Shaping a nanobody to fit a Microgenomates metallopeptidase family protein

A tryptophan in a loop is the most distinctive residue of this site, on a metallopeptidase family protein from the Microgenomates group. The site also takes in the target's N-terminus and a short helix. All structures and outcomes here are computed, with no affinity measurements behind them.

Target sequence: MTLREFEQLVAEALDSIPPEFRKLMDNVEVVVEVWPNPSNPHLFGLYHGVPQTKRTNYHSVLPDKISIFAGPIVMAYGDNPEVIKEQVRNTVLHEVGHHFGMSDEEIRRAEK

Starting nanobody: QVQLVESGGGLVQAGGSLRLSCAASGFTISTADSGWYRQAPGKEREFVAAIIGEEGNTYYADSVKGRFTISRDNAKNTVYLQMNSLKPEDTAVYYCAVLEEVVDDDIVLWSYWGQGTQVTVSS

Predicted structure:
């Protein structure tokens, strides 16, 4: 699949995210990358937050970022767009949920 | 046409070694990302090892670190998994997987899987 097709599947998966998680994502940007850093190629996603104490004198507030890694996901699930959407949705739920201190049980309920 | 053919599986005693091979045709493995996955009966498929990019950076699941080594031979267009200190828990069907990146106007990701080779580790 093309990276543009993968990005479309990500957008569709994000539209299926429950309202309580979407609220947490109001200031979170979702980006698609091909591979994670070399230390962990199995990652499907990673939440990047910028701690308030590390911000410089630059006054713009950058959104937090979730990277979704197309390489690992397509390698694992290949030619199944519906499975890819489900895995992207679950990846986002887990990364957001853990970042904002939700329990594994709360996250699993959202996944069904 | 792309094909991946795994070989080298079999029955081995715990503590033994096996070397799996994945012969690739229809593309060049030196510029692709390659990996090994495994699936035991009644379990989900799990990541084992990967060798990523032209530099050949290697990665391993925690359960196999220090025991397994992924490598490739670009001249033979083949990916290997050397499995040492085998345990009964390593019993599974092992699959070779490749991700090919083709750049034209967009990045195209092609995922390919072999049919698998059985590894059985007896106690």
């Amino acid at each position: 699949m093309t990276l543009r097709e993968f990005e479309q599947l990500v957008a569709e998966a994000l539209d299926s995210i429950p309202p309580e998680f979407r609220k947490l994502m109001d200031n979170v940007e979702v980006v698609v990358e091909v591979w994670p850093n070399p230390s962990n190629p199995h990652l499907f996603g990673l939440y990047h937050g910028v701690p308030q104490t590390k911000r410089t004198n630059y006054h713009s507030v950058l959104p937090d970022k979730i990277s979704i890694f197309a390489g690992p996901i397509v390698m694992a699930y290949g030619d199944n767009p519906e499975v890819i959407k489900e895995q992207v949705r679950n990846t986002v739920l887990h990364e957001v949920g853990h970042h904002f201190g939700m329990s594994d049980e709360e996250i699993r309920r959202a996944e069904k | 046409q792309v094909q991946l053919v795994e070989s080298g599986g079999g029955l081995v005693q715990a503590g033994g070694s096996l070397r799996l091979s994945c012969a690739a045709s229809g593309f060049t493995i030196s510029t692709a990302d390659s990996g090994w996955y495994r699936q035991a009966p009644g379990k989900e498929r799990e990541f084992v090892a990967a060798i990523i990019g032209e530099e050949g950076n290697t990665y391993y699941a925690d359960s196999v670190k220090g025991r397994f080594t992924i490598s490739r031979d670009n001249a033979k267009n083949t990916v290997y998994l050397q499995m040492n200190s085998l345990k009964p828990e390593d019993t599974a069907v092992y699959y070779c997987a490749v991700l090919e990146e083709v750049v034209d106007d967009d990045i195209v990701l092609w995922s390919y899987w072999g049919q698998g080779t059985q590894v059985t580790v007896s106690s």

Numbering is sequential along each chain, rather than by an antibody scheme. Initially, the binder's Asp33, Ile52 and Leu99 meet target Trp35. Its CDR3 loop runs along target Met1 to Arg4 and covers the helix around Val74 and Met75. Each trial alters the binder and is compared with the parent sequence, the best design so far.

The first trial, Leu109Tyr in CDR3, ranks lower. Leucine rests against target Ala70 and Val74 while its backbone hydrogen-bonds to that of Met1. The variant cannot be placed reliably, perhaps because a rigid ring fits poorly between helix and N-terminus.

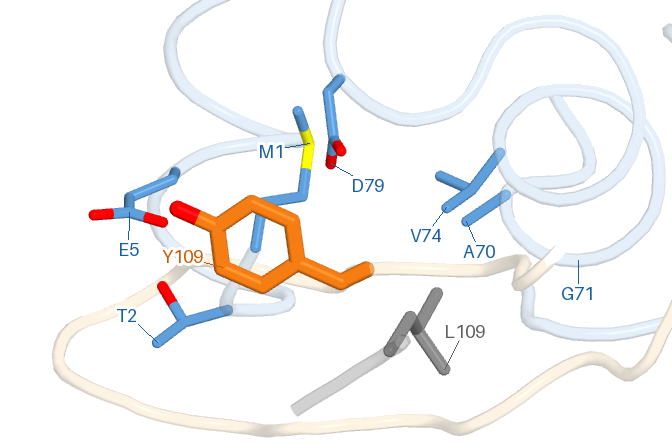
Leu109Tyr is overlaid on the parent pose near target Met1, Ala70 and Val74, with the old side chain gray, the new one orange and target residues blue. Dashes in these pictures mark polar contacts in a single prediction; only those that persist from model to model count as bonds in the text.

With Asp106Ile, also in CDR3, predicted binding is weaker. Aspartate forms a salt bridge with target Arg4 and a hydrogen bond to its backbone. Isoleucine's side chain can do neither, which may explain why the pose becomes uncertain.

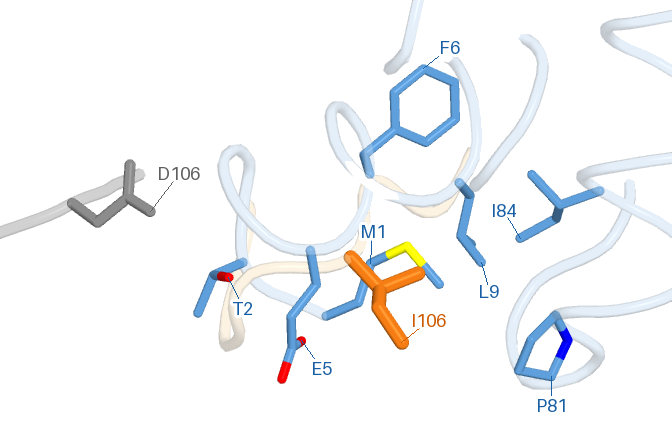
Asp106Ile is overlaid on the parent pose near target Thr2, Glu5 and Phe6.

Ser111Tyr underperforms in silico. This CDR3 serine hydrogen-bonds to the backbone of target Val74 and Met75. Tyrosine holds its hydroxyl much farther out and probably cannot reproduce those bonds, and no dependable pose emerges.

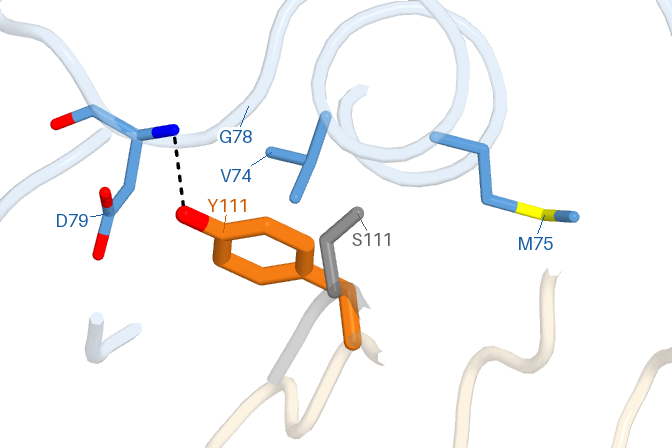
Ser111Tyr is shown with target Val74, Met75 and Gly78.

Leu99Thr is expected to hurt. At the base of CDR3, leucine lies against target Trp35, Gly71, Val74 and Met75. The variant's placement is unclear, but a shorter, more polar side chain would plausibly cover this greasy patch less well.

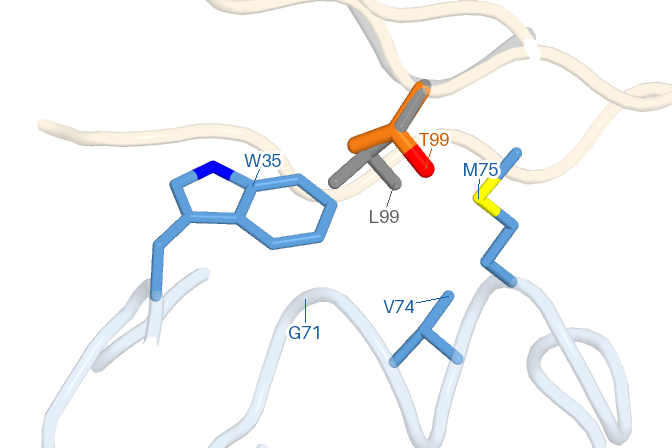
Leu99Thr is shown with target Trp35, Gly71, Val74 and Met75.

The CDR3 pair Val98Tyr/Asp106Gln ranks lower. Valine only grazes target Met75, and tyrosine adds bulk there, while glutamine removes the charge facing Arg4. With the pose unresolved, either change could be responsible.

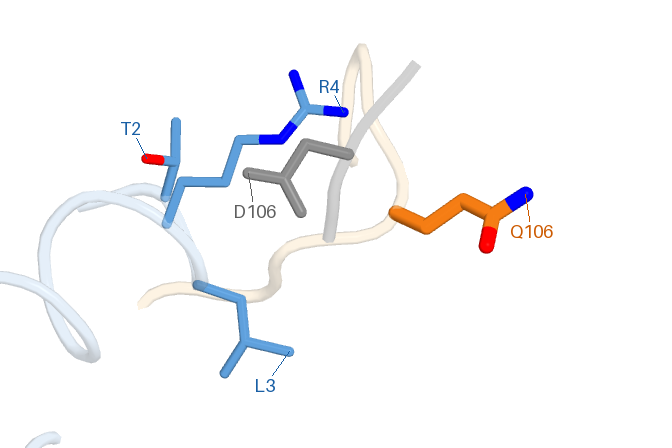
Asp106Gln is overlaid on the parent pose beside target Thr2, Leu3 and Arg4.

The modelled interaction gets weaker with Leu99Tyr, and its geometry is uncertain. Tyrosine may crowd the space that leucine fills between target Trp35 and the helix. Together with the threonine result, this suggests a preference for a medium-sized nonpolar side chain.

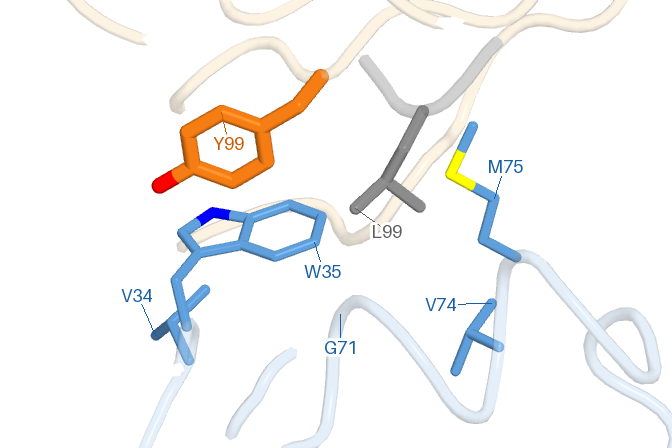
Leu99Tyr is shown with target Trp35, Val74 and Met75.

Gly35Arg, in the binder's CDR1, underperforms in silico. Glycine makes only glancing contact with target Met75. The variant finds no clear seat, possibly because there is little room here for a long, charged side chain.

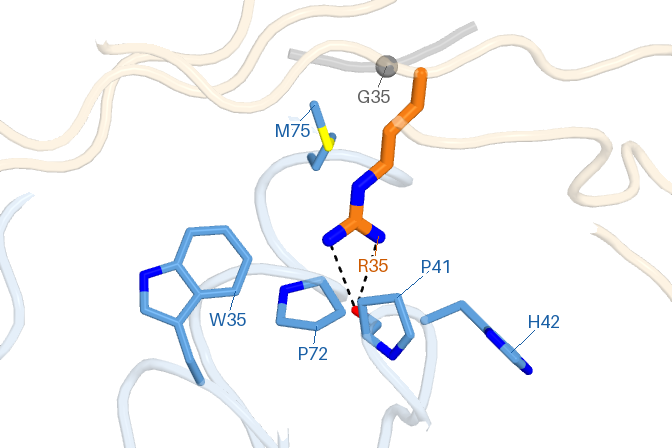
The binder's Gly35Arg is shown with target Trp35, Pro72 and Met75.

With Ile52Thr/Ser111Arg, predicted binding is much stronger. In CDR2, threonine keeps isoleucine's contact with target Trp35. Arginine gives up serine's hydrogen bond to Val74, retains one to the Met75 backbone, and lies along both residues. Its positive charge may suit the exposed carbonyls at the helix's end.

Neighboring contacts shift too: binder Ala50 and Tyr59 now reach target Trp35 as Leu99 leaves it. Binder Phe47 moves from target His42 to Leu43, and Tyr59 loses target Pro41. Neither change can take sole credit, and both enter the parent sequence.

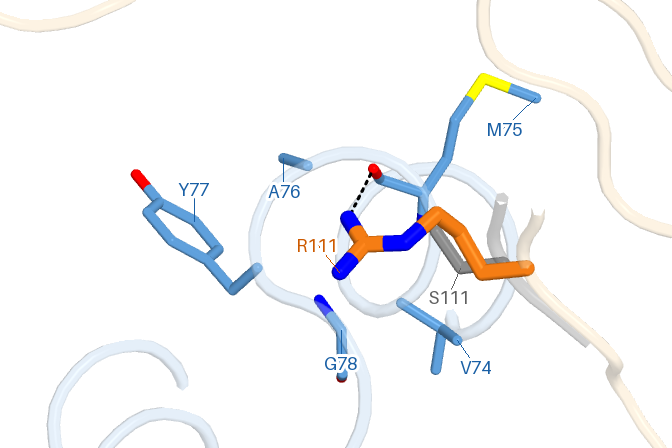
Ser111Arg is shown with target Val74, Met75 and Ala76.

Val108Glu, in CDR3, is expected to help. Valine merely brushes target Met1 and Thr2, whereas glutamate settles against Thr2. Its longer reach and polar tip may suit this edge of the site, although no new hydrogen bond appears. The change is carried forward.

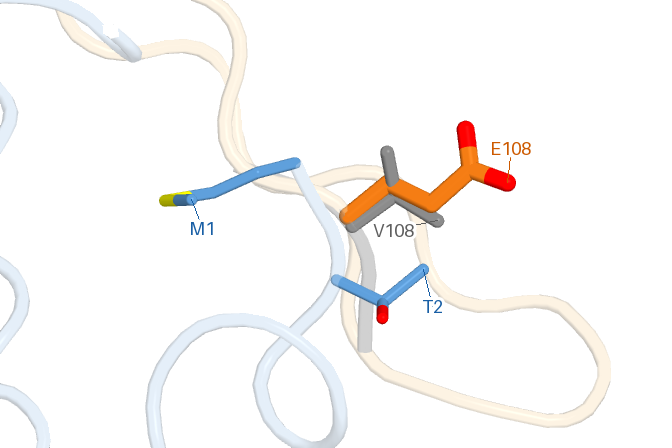
Val108Glu is shown with target Met1 and Thr2.

Asn57Thr/Leu99Ile ranks lower. Threonine in CDR2 still touches target Pro38, and isoleucine still covers Gly71, Val74 and Met75. Binder Tyr59, however, loses the contact it has by now made with target Leu43. Both new side chains branch close to the backbone and might disturb the fit, but the contacts do not single out either.

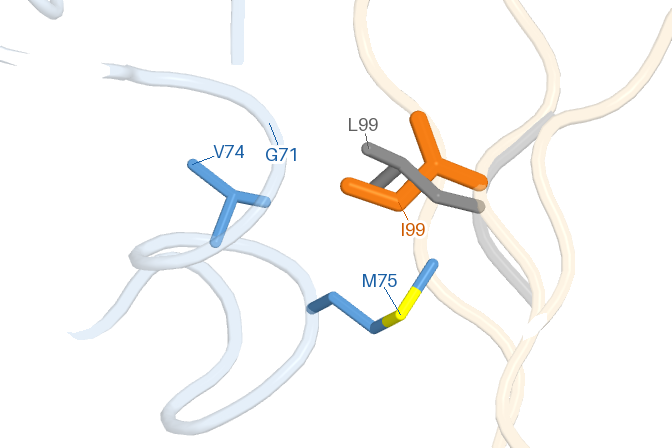
Leu99Ile is shown with target Gly71, Val74 and Met75.

For Arg111Trp, predicted binding is much weaker. In the parent sequence, arginine now lies against target Val74, Met75 and Gly78 and hydrogen-bonds to the backbone of Met75 and Ala76. Tryptophan yields no trustworthy pose. Like tyrosine earlier, its ring probably cannot present a donor to those carbonyls at the right angle.

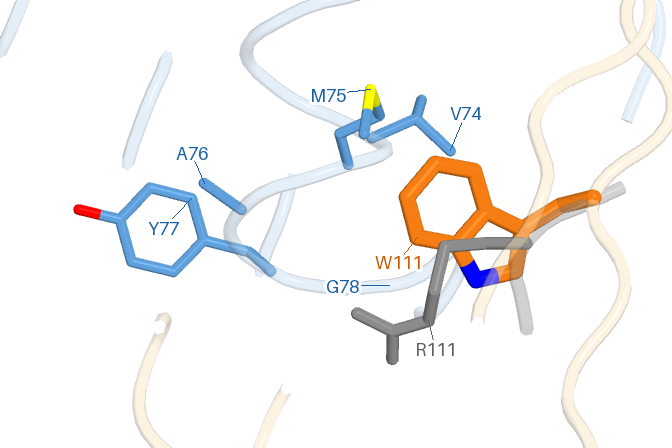
Arg111Trp is shown with target Val74 through Gly78.

Thr52Trp/Arg111Met underperforms heavily in silico, leaving the arrangement in doubt. Tryptophan puts a large ring where threonine meets target Trp35, and methionine lacks arginine's hydrogen-bond donors. Crowding, lost bonds or both could account for the result.

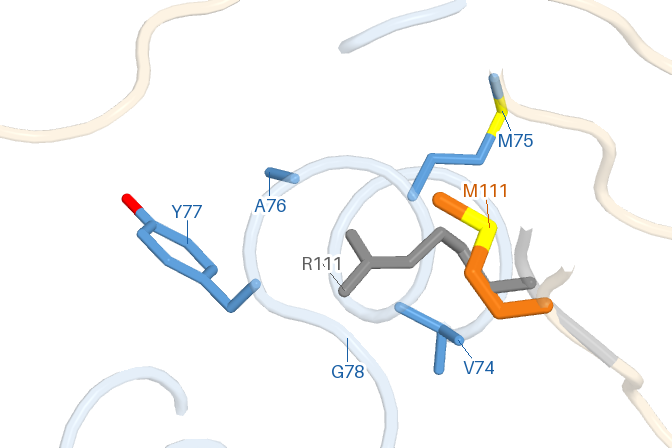
Arg111Met is shown with target Val74 through Gly78.

The modelled interaction gets far weaker with Asn57Arg/Ile107Met. Asparagine touches target Pro38, while isoleucine, in CDR3, rests on Leu3 and pairs with it backbone to backbone. Both replacements are longer and more flexible, but without a credible pose the cause remains open.

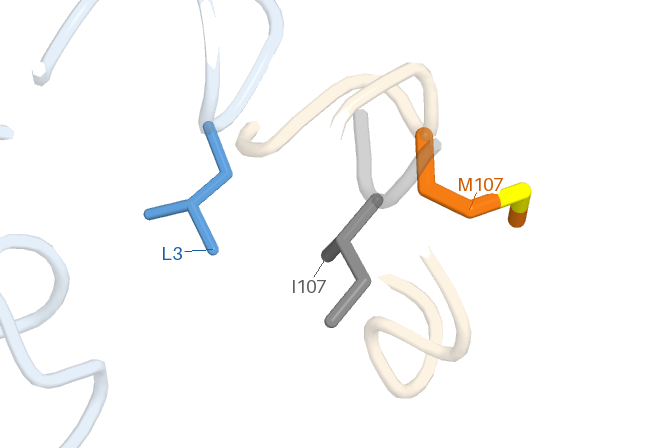
Ile107Met is shown with target Leu3.

Ile107Val/Arg111Lys ranks far lower and cannot be positioned with confidence. Valine offers less surface to target Leu3. Lysine keeps the positive charge but lacks arginine's broad guanidinium group, so it may not span the Met75 and Ala76 carbonyls. The two effects cannot be separated.

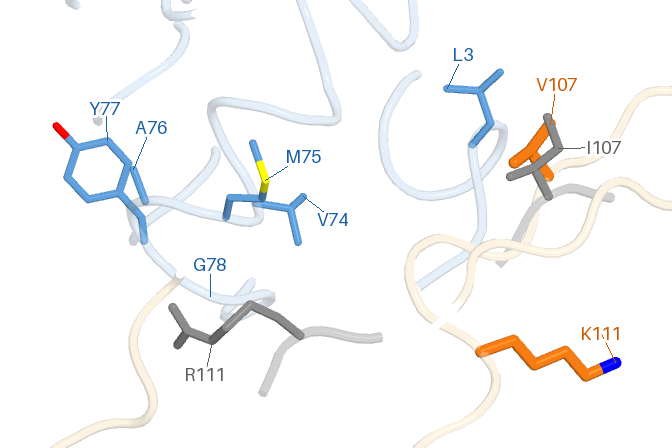
Ile107Val/Arg111Lys is shown with target Leu3 and Val74 through Gly78.

Glu101Arg/Ile107Leu outperforms the parent sequence in silico. The CDR3 arginine, like the glutamate before it, only skims target Val34 and Trp35. Leucine keeps the backbone bond to Leu3 but loses the side-chain packing there. These contacts do not explain the gain, though the charge reversal might suit this acidic target. Both changes are kept.

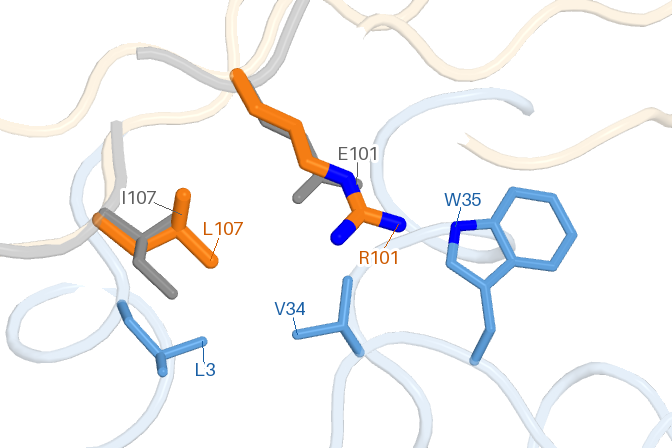
Glu101Arg/Ile107Leu is shown with target Leu3, Val34 and Trp35.

Leu99Tyr/Asp106Ser is expected to hurt greatly, and gives no settled pose. Tyrosine, already unfavorable alone in an earlier parent sequence, again replaces the leucine covering the target helix. By now aspartate touches target Thr2 and bonds to the Arg4 backbone without the salt bridge, and serine may be too short to do the same.

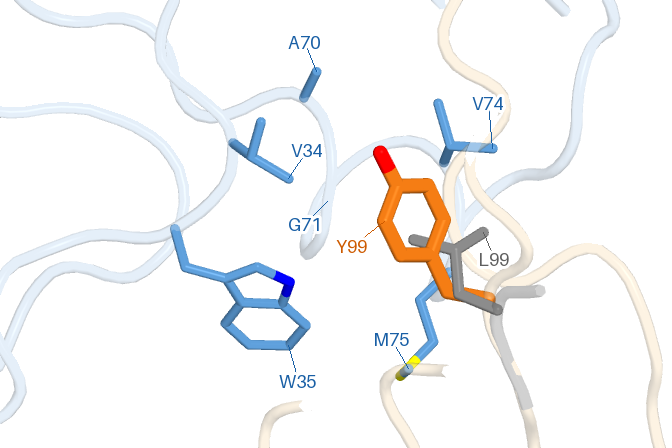
Leu99Tyr is overlaid on the parent pose near target Gly71, Val74 and Met75.

With Asp33Met, in CDR1, predicted binding is much weaker. Aspartate both touches target Trp35 and hydrogen-bonds to it. The methionine variant's placement is unreliable, suggesting that nonpolar bulk is no substitute for a good acceptor facing the indole NH.

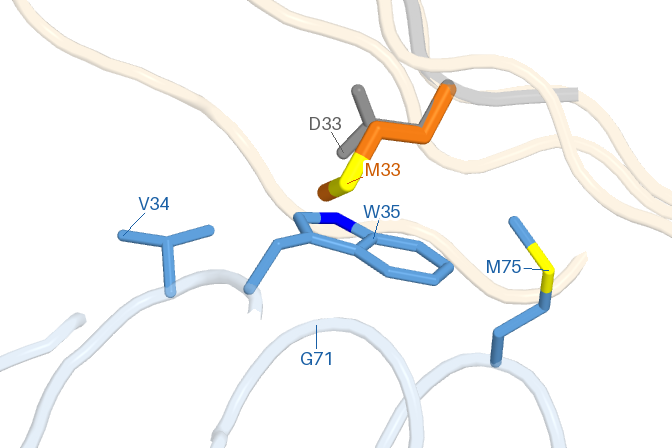
Asp33Met is overlaid on the parent pose near target Trp35 and Met75.

The best design overall carries Ile52Thr/Glu101Arg/Ile107Leu/Val108Glu/Ser111Arg. It ranks far higher than the starting nanobody, and its interface is predicted with moderate confidence.

Final nanobody: QVQLVESGGGLVQAGGSLRLSCAASGFTISTADSGWYRQAPGKEREFVAAITGEEGNTYYADSVKGRFTISRDNAKNTVYLQMNSLKPEDTAVYYCAVLERVVDDDLELWRYWGQGTQVTVSS

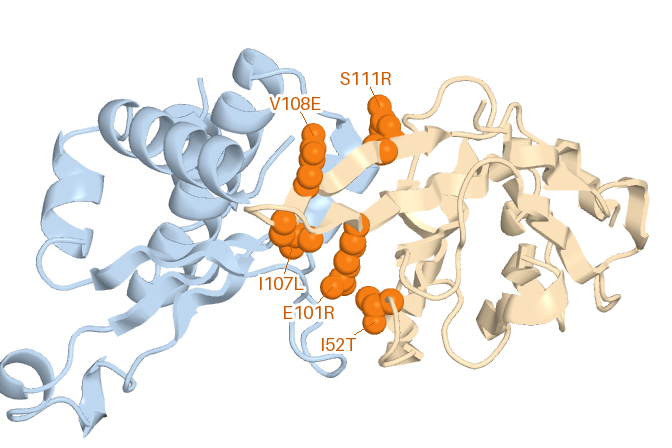
The final complex shows the target in pale blue and the binder in pale orange, with side chains that differ from the start as orange spheres.

For this target, the predictions favor a binder that engages three patches. At target Trp35, they favor a hydrogen-bond acceptor, the binder's Asp33, with Ala50, Thr52 and Tyr59 packed around the ring. Over the target helix, they favor nonpolar leucines at binder positions 99 and 109, and Arg111 donating hydrogen bonds to the Met75 and Ala76 backbone. Along the target's N-terminus, they favor backbone pairing through binder residues 107 and 109, with Asp106 bonded to the Arg4 backbone and Glu108 against Thr2. Binder Thr52, Arg111, Arg101 and Leu107 each entered as half of a pair, so their individual contributions are less certain.

The predictions argue against the aromatic rings tried at binder positions 99, 109 and 111, threonine at 99, arginine at 35, and nonpolar replacements for Asp33 or Asp106.